A phenylalanine in a loop between strands is the most distinctive residue at this site on the DUF3833 domain-containing protein from Pseudoalteromonas xiamenensis. The starting design, a helical minibinder of 89 residues, gathers side chains from helices 2 and 4 around its ring. All structures and outcomes here are computed predictions, with no measurements behind them.

Target sequence: MRQWLIIGLVLLLNGCGISIQGSQYEQQSPKFNLMEFFNGEMKGWGIVQDRSGNVIQQFTLDLSGEMSDDSTLMLSETFRYQLGQGVQRRQWVITKQLDNSFQGNADDIIGNANGKVFGSAATWQYEMNLPVAGSTYHVTFDDWMWQFDDGAVINRSYIKKFGLVFAEVTLFFQKNNDCTKAKGAGESC

Starting binder: SNEELREKLREKLMNRVKKAVEEGGEMSEAGFEELDQDIEDYFKASGSPDEMAEAAEVLKEILEYAKENGLPTEQFEEALHFAEYLASQ

Folding the sequences together gives this model.
Amino acid sequence: MRQWLIIGLVLLLNGCGISIQGSQYEQQSPKFNLMEFFNGEMKGWGIVQDRSGNVIQQFTLDLSGEMSDDSTLMLSETFRYQLGQGVQRRQWVITKQLDNSFQGNADDIIGNANGKVFGSAATWQYEMNLPVAGSTYHVTFDDWMWQFDDGAVINRSYIKKFGLVFAEVTLFFQKNNDCTKAKGAGESC
Amino acid sequence: SNEELREKLREKLMNRVKKAVEEGGEMSEAGFEELDQDIEDYFKASGSPDEMAEAAEVLKEILEYAKENGLPTEQFEEALHFAEYLASQ
Repeated sequence: MRQWLIIGLVLLLNGCGISIQGSQYEQQSPKFNLMEFFNGEMKGWGIVQDRSGNVIQQFTLDLSGEMSDDSTLMLSETFRYQLGQGVQRRQWVITKQLDNSFQGNADDIIGNANGKVFGSAATWQYEMNLPVAGSTYHVTFDDWMWQFDDGAVINRSYIKKFGLVFAEVTLFFQKNNDCTKAKGAGESC
Repeated sequence: SNEELREKLREKLMNRVKKAVEEGGEMSEAGFEELDQDIEDYFKASGSPDEMAEAAEVLKEILEYAKENGLPTEQFEEALHFAEYLASQ
């Protein structure tokens, strides 16, 4: 069996740990339509794990997205942290580029975020100053998302400093198909 | 071996810092980028908490040397604090 030799070779070539490559998802369905998925109301549930696998944060996320024109999505995020930090809000301005990539901006990131779709997967990458254990670090978020049927997405974020992944986020999003704009006496999504 | 790799990377990092001092304590933008890469390479080879604790001790020595010789210290302070955080995991 040649499987043993292939595994050994891959481990030798990947000396910096796990690396996700989008090309392996390009033929997978459903095709991730980033603008369509995030246009509307979603709920998310997430955990953050350190390098030892300990859960160091748990949160829920409310997402509300609205297209401001044919190529621009305004996406509001409300994080509710269960292990400190309370409630945090972020607004993304996300623009589809002419080459079908995506660029985003928010007040709490450094520079711009960049995204691309590969079949059923999408990547989203940005930098920020992240508070961790009483200090603040300039880190990179390397996010990968996989779309499933029925309005579900799984997101894996790899939080990096000096090329090391030091924390991982697992986040599940579910789109609320029952949301209607301007619902009556208060209940929405 | 990984330990031999770590020793080579430690020496490379130490030598870059010493060279910067010998050149008058000023660092160009390219010099800072090379320093960042050397720190990154050293940390990547220091995967366990014990190895990262050793890396933190090396960075303490570098930080003291940098302070004594007038090098900018912010980058070494950030790297030290990060290594200490990782070693505590």

Each step makes one substitution in the reference, meaning the best design so far.

## Step 1: Gln89Tyr

For the Gln89Tyr variant, we would expect weaker binding than the reference's. Gln89, the binder's last residue, makes a backbone hydrogen bond with target Ser52. Tyrosine loses this bond and rests against target Asp50, apparently a poor exchange.

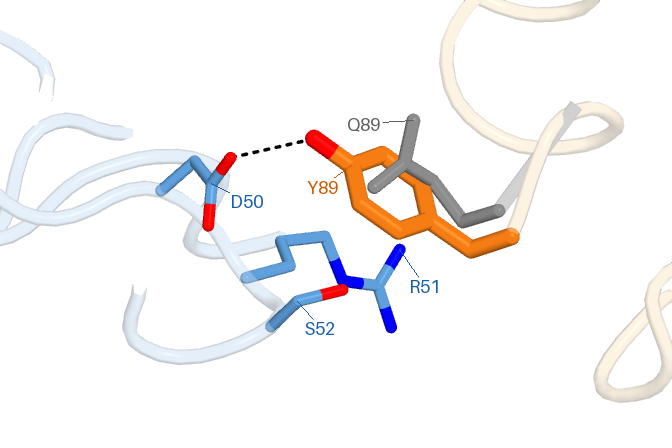
Gln89Tyr near target Asp50, Arg51 and Ser52, with the old binder laid onto the new pose, the old side chain gray, the new one orange and target residues blue. Dashes in these pictures mark polar contacts in a single prediction; the text goes by what most predictions agree on, which may be fewer bonds.

## Step 2: Glu40Trp

With the reference as the baseline, Glu40Trp sharply lowers predicted affinity. Glu40, in helix 2, lies against target Phe162 and Gly163. The variant cannot be placed reliably on the target, suggesting that a large, nonpolar ring system is unsuited to this spot.

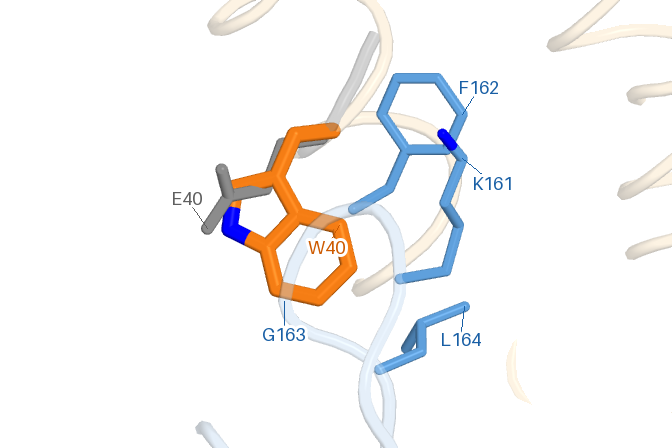
Glu40Trp beside target Phe162 and Gly163, with the variant laid onto the earlier design's pose.

## Step 3: Leu86Trp

With Leu86Trp, the modelled binder appears to hold the target more tightly. Leu86, in helix 4, only grazes target Arg51, Leu164 and Phe166. Tryptophan presses against all of them and reaches Val165, probably filling space that leucine leaves open.

Elsewhere, binder Phe82 gains contact with target Leu164 and binder Gln89 with target Arg51, while binder Gly47 loses its backbone hydrogen bond with Arg51. Trp86 is carried forward.

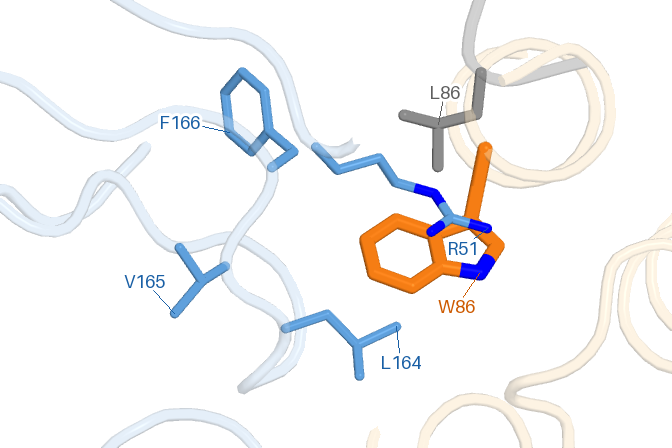
Leu86Trp with target Arg51, Leu164, Val165 and Phe166.

## Step 4: Asp50Glu

Asp50Glu in the binder leaves predicted affinity essentially as it is. This helix 3 position has no lasting contact with the target in either form, so lengthening the acid has little to act on. The reference stands.

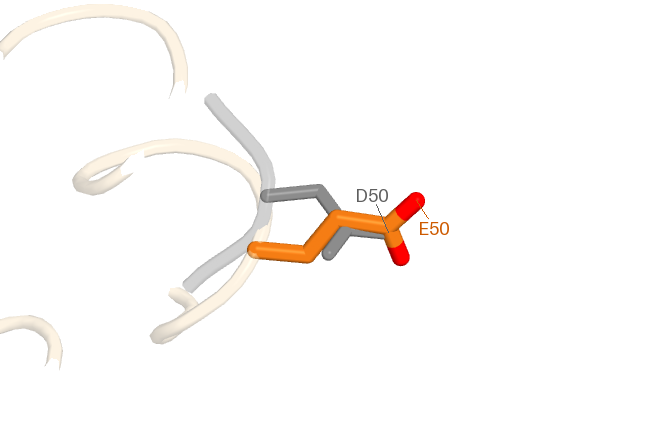
Binder substitution Asp50Glu, with no target residue near enough to be drawn.

## Step 5: Glu78His

As a result of Glu78His, predicted affinity is lost. Glu78, in helix 4, touches target Tyr137 and Lys161, forms a salt bridge with that lysine and hydrogen-bonds to the backbone of target His138. Histidine, shorter and mostly uncharged, merely brushes Tyr137. Losing the carboxylate's interactions is the likely cost.

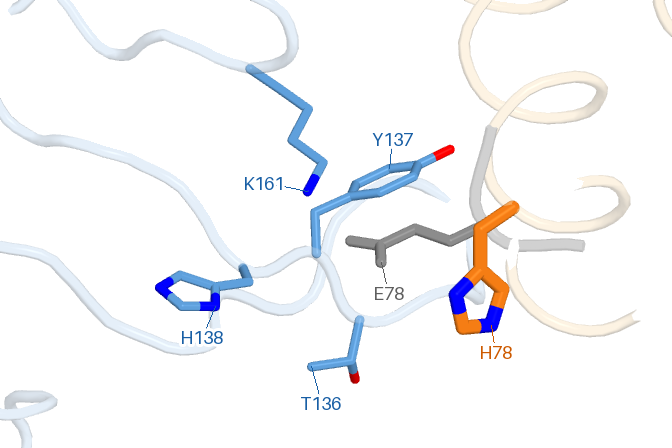
Glu78His near target Tyr137, His138 and Lys161.

## Step 6: Phe82Asp

Given Phe82Asp, the variant is expected to fall far short of the reference in binding. Phe82, in helix 4, nestles among target Tyr137, Lys161, Phe162, Leu164 and Phe166. With aspartate, no dependable binding mode emerges. A small, charged group presumably cannot fill this largely hydrophobic space and is costly to take out of water.

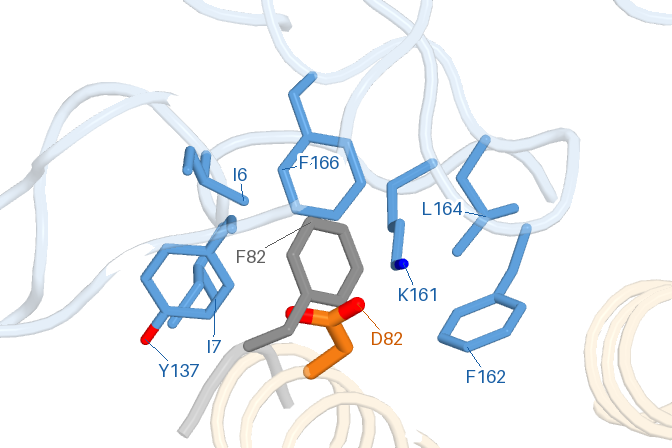
Phe82Asp with target residues including Tyr137, Lys161, Phe162, Leu164 and Phe166.

## Step 7: Glu40Asp

We would expect Glu40Asp to bind more weakly than the reference. Aspartate keeps the negative charge and the contact with target Phe162, but no longer meets Gly163. Charge alone seems insufficient, and glutamate's length or its greater tendency to form helices may also matter.

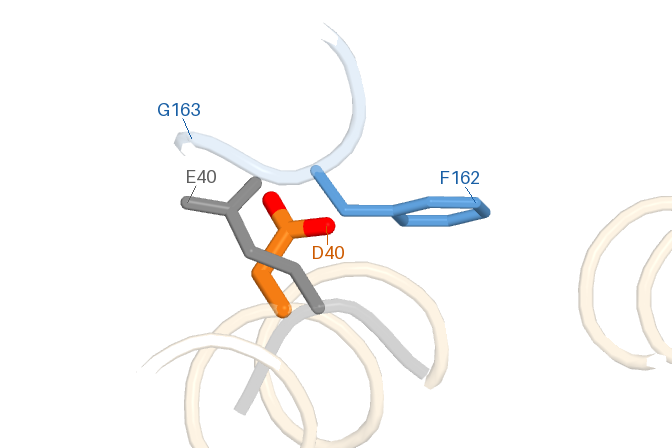
Glu40Asp beside target Phe162 and Gly163.

## Step 8: Gln89Glu

Relative to the reference, Gln89Glu keeps predicted affinity near baseline. Glutamate retains contact with target Arg51, loses the backbone hydrogen bond with Ser52 and brings a like charge close to target Asp50. Attraction to the arginine may offset these drawbacks. Because the Ser52 bond can go without a clear penalty, its loss may not fully explain the tyrosine result. Gln89 stays.

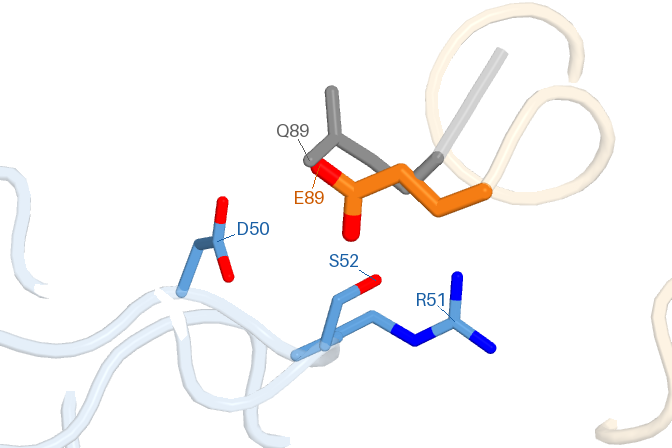
Gln89Glu near target Asp50, Arg51 and Ser52.

## Step 9: Ile39Arg

With Ile39Arg, the binder is predicted to hold the target less tightly. Both side chains reach target Phe162 from helix 2, but a flexible, charged arginine probably makes a poorer surface for the ring than compact, nonpolar isoleucine. Binder Gln89 also loses its backbone hydrogen bond with target Ser52.

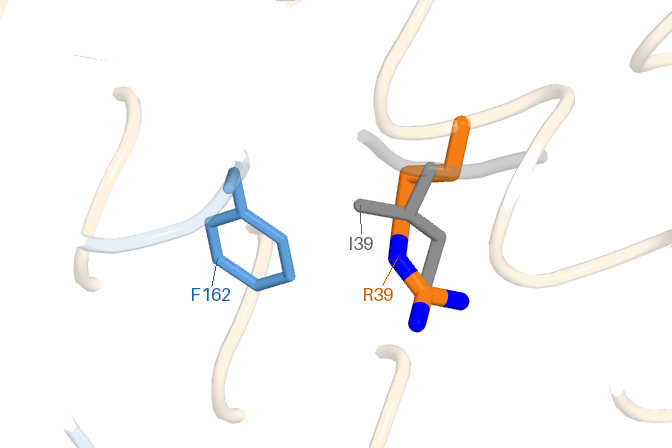
Ile39Arg beside target Phe162.

## Step 10: Glu40Leu

Glu40Leu greatly weakens predicted affinity. Where glutamate meets target Phe162 and Gly163, leucine leaves the modelled complex without a trustworthy arrangement. Leucine is much smaller than tryptophan, so their shared hydrophobicity is a likelier problem than bulk alone, although no contacts are available to show why.

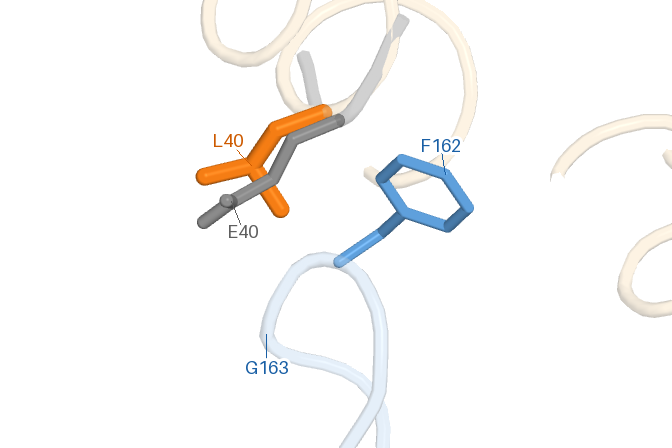
Glu40Leu beside target Phe162 and Gly163.

## Step 11: Glu40Lys

Following Glu40Lys, computed affinity drops. Like aspartate, lysine keeps contact with target Phe162 and loses Gly163. Both charged replacements cost less than the hydrophobic ones, suggesting that this position prefers a polar side chain, with glutamate's combination of length and charge fitting best.

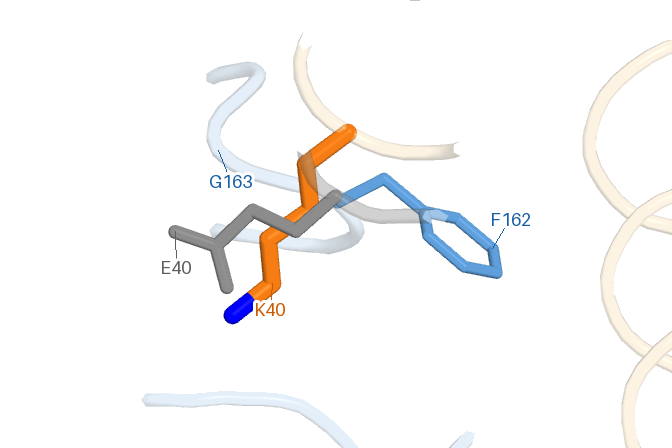
Glu40Lys beside target Phe162 and Gly163.

## Step 12: Asp36Glu

Given Asp36Glu, the variant is expected to roughly equal the reference in binding. Asp36, in helix 2, just skims target Phe162, whereas the longer glutamate settles against it. A fuller contact need not bring a benefit, and Asp36 is retained.

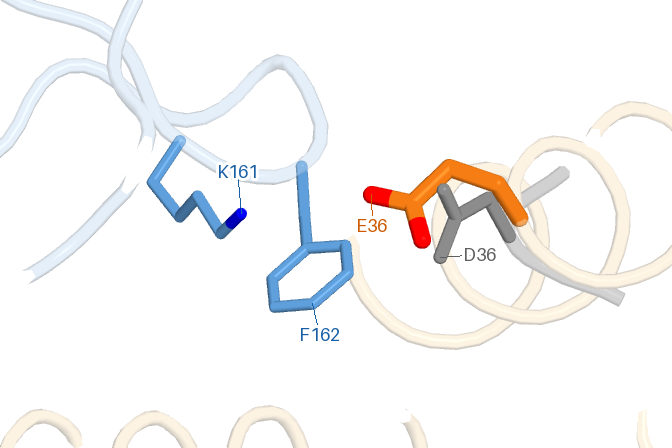
Asp36Glu near target Lys161 and Phe162.

## Step 13: His81Ser

For the His81Ser variant, we would expect stronger binding than the reference's. His81, in helix 4, makes a backbone hydrogen bond with target Tyr137. Serine preserves it, fits against that tyrosine and adds hydrogen bonds to target Ser135 and Tyr137. A small hydroxyl seems able to reach partners on this strand that the histidine ring cannot. Ser81 joins Trp86 in the reference.

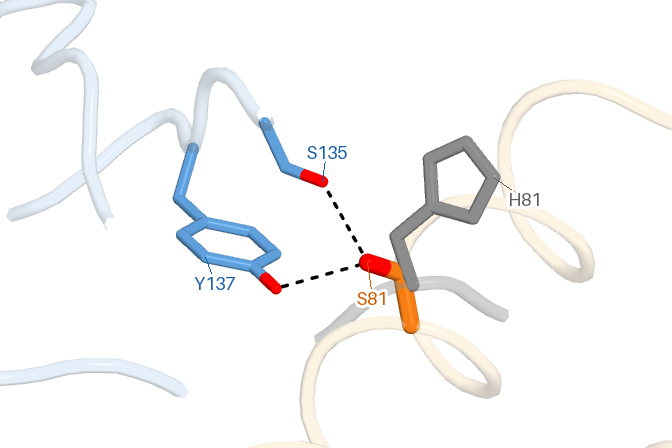
His81Ser with target Ser135 and Tyr137.

## Step 14: Phe43Val

Against the new baseline, Phe43Val leaves predicted affinity about level. Valine still contacts target Phe162 from helix 2, although binder Phe82 loses touch with target Leu164. An aromatic ring appears unnecessary at position 43, but with no gain the reference is unchanged.

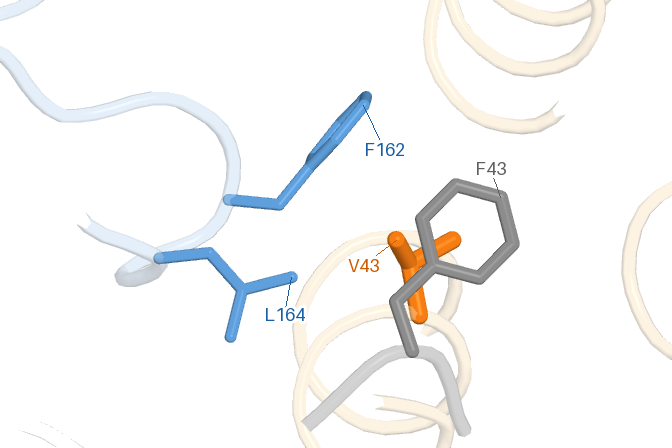
Phe43Val near target Phe162 and Leu164.

## Step 15: Phe43Leu

With Phe43Leu, the modelled binder appears to bind about as tightly. Leucine also maintains contact with target Phe162, while binder Glu78 no longer leans on target Tyr137, nor binder Phe82 on target Leu164. Hydrophobic side chains of several sizes seem to serve here, and Phe43 remains.

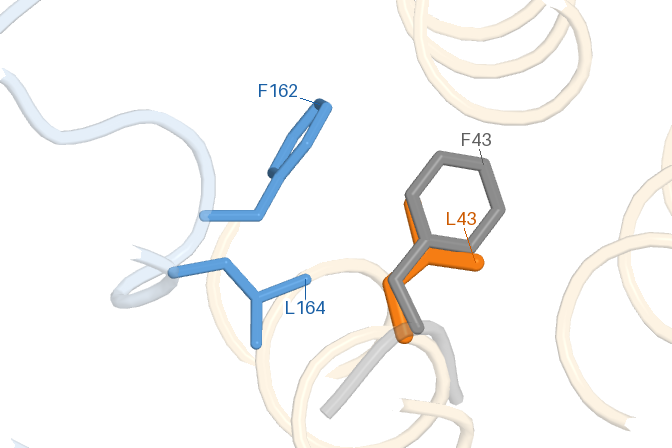
Phe43Leu near target Phe162 and Leu164.

## Step 16: Trp86Tyr

Trp86Tyr improves predicted affinity. Tyrosine keeps tryptophan's contacts with target Arg51, Leu164 and Phe166, gives up Val165 and adds a hydrogen bond to Arg51. Binder Phe82 again loses contact with target Leu164.

The order of leucine, tryptophan and tyrosine suggests that an aromatic ring helps, and that a polar bond to the arginine is worth more than extra bulk. Tyr86 enters the reference.

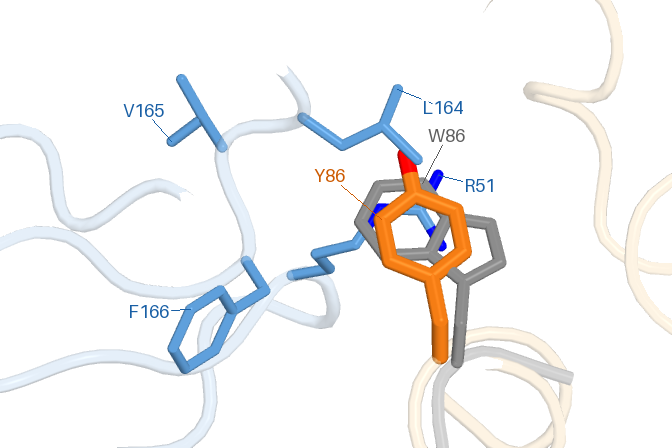
Trp86Tyr with target Arg51, Leu164, Val165 and Phe166.

## Step 17: Ser81Ile

As a result of Ser81Ile, much predicted affinity is lost. Isoleucine forfeits the hydrogen bonds with target Ser135 and Tyr137 and makes only glancing contact with the tyrosine. Binder Glu78 also loses its hydrogen bond to the target His138 backbone and its packing against Lys161, and binder Tyr85 parts from target Ala133. The branched, nonpolar side chain probably disturbs how helix 4 sits against the strand. Ser81 is kept.

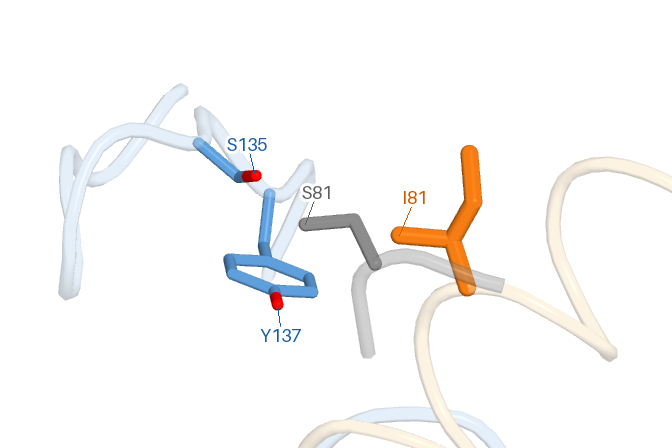
Ser81Ile with target Ser135 and Tyr137.

## What the target wants from a binder

The best design is the reference from step 16, which differs from the start by His81Ser and Leu86Tyr. It is predicted to bind far better than the starting design, and its interface is modelled with confidence.

Final binder: SNEELREKLREKLMNRVKKAVEEGGEMSEAGFEELDQDIEDYFKASGSPDEMAEAAEVLKEILEYAKENGLPTEQFEEALSFAEYYASQ

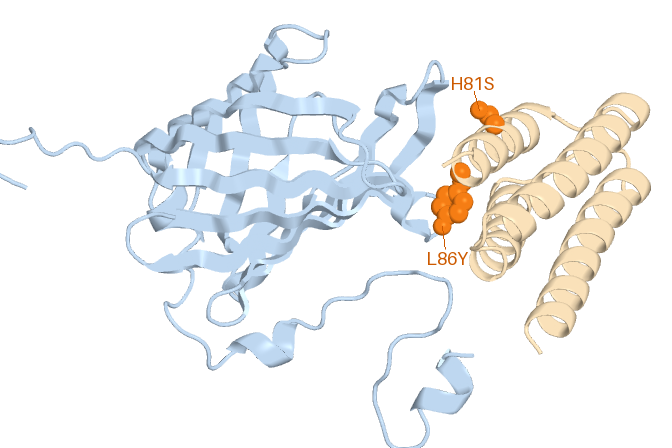
The whole final complex, with the target pale blue, the binder pale orange and side chains that differ from the start as orange spheres.

The predictions favor a mostly nonpolar enclosure for target Phe162, which meets binder Ile39, Glu40, Phe43, Lys44, Ala79 and Phe82. Phe82 appears central, since it also touches target Tyr137, Lys161 and Phe166. Position 39 prefers isoleucine to arginine, while position 43 accepts phenylalanine, leucine or valine. Position 40, despite adjoining the same ring, favors glutamate over every alternative tried.

Along helix 4, the predictions favor polar groups matched to specific partners: an acid at 78 for target Lys161 and the His138 backbone, a small hydroxyl at 81 for target Ser135 and Tyr137, and tyrosine at 86 to cover target Leu164 and Phe166 while bonding to Arg51. Binder Tyr85 contacts target Val132 and Ala133 but is untested, as are Lys44 and Ala79. Conservative changes at binder positions 36, 50 and 89 make little difference.

The changes to avoid most, by these predictions, are a hydrophobic residue at 40, a branched nonpolar one at 81 and a small acid at 82. Histidine at 78 and tyrosine at 89 carry smaller but clear predicted costs.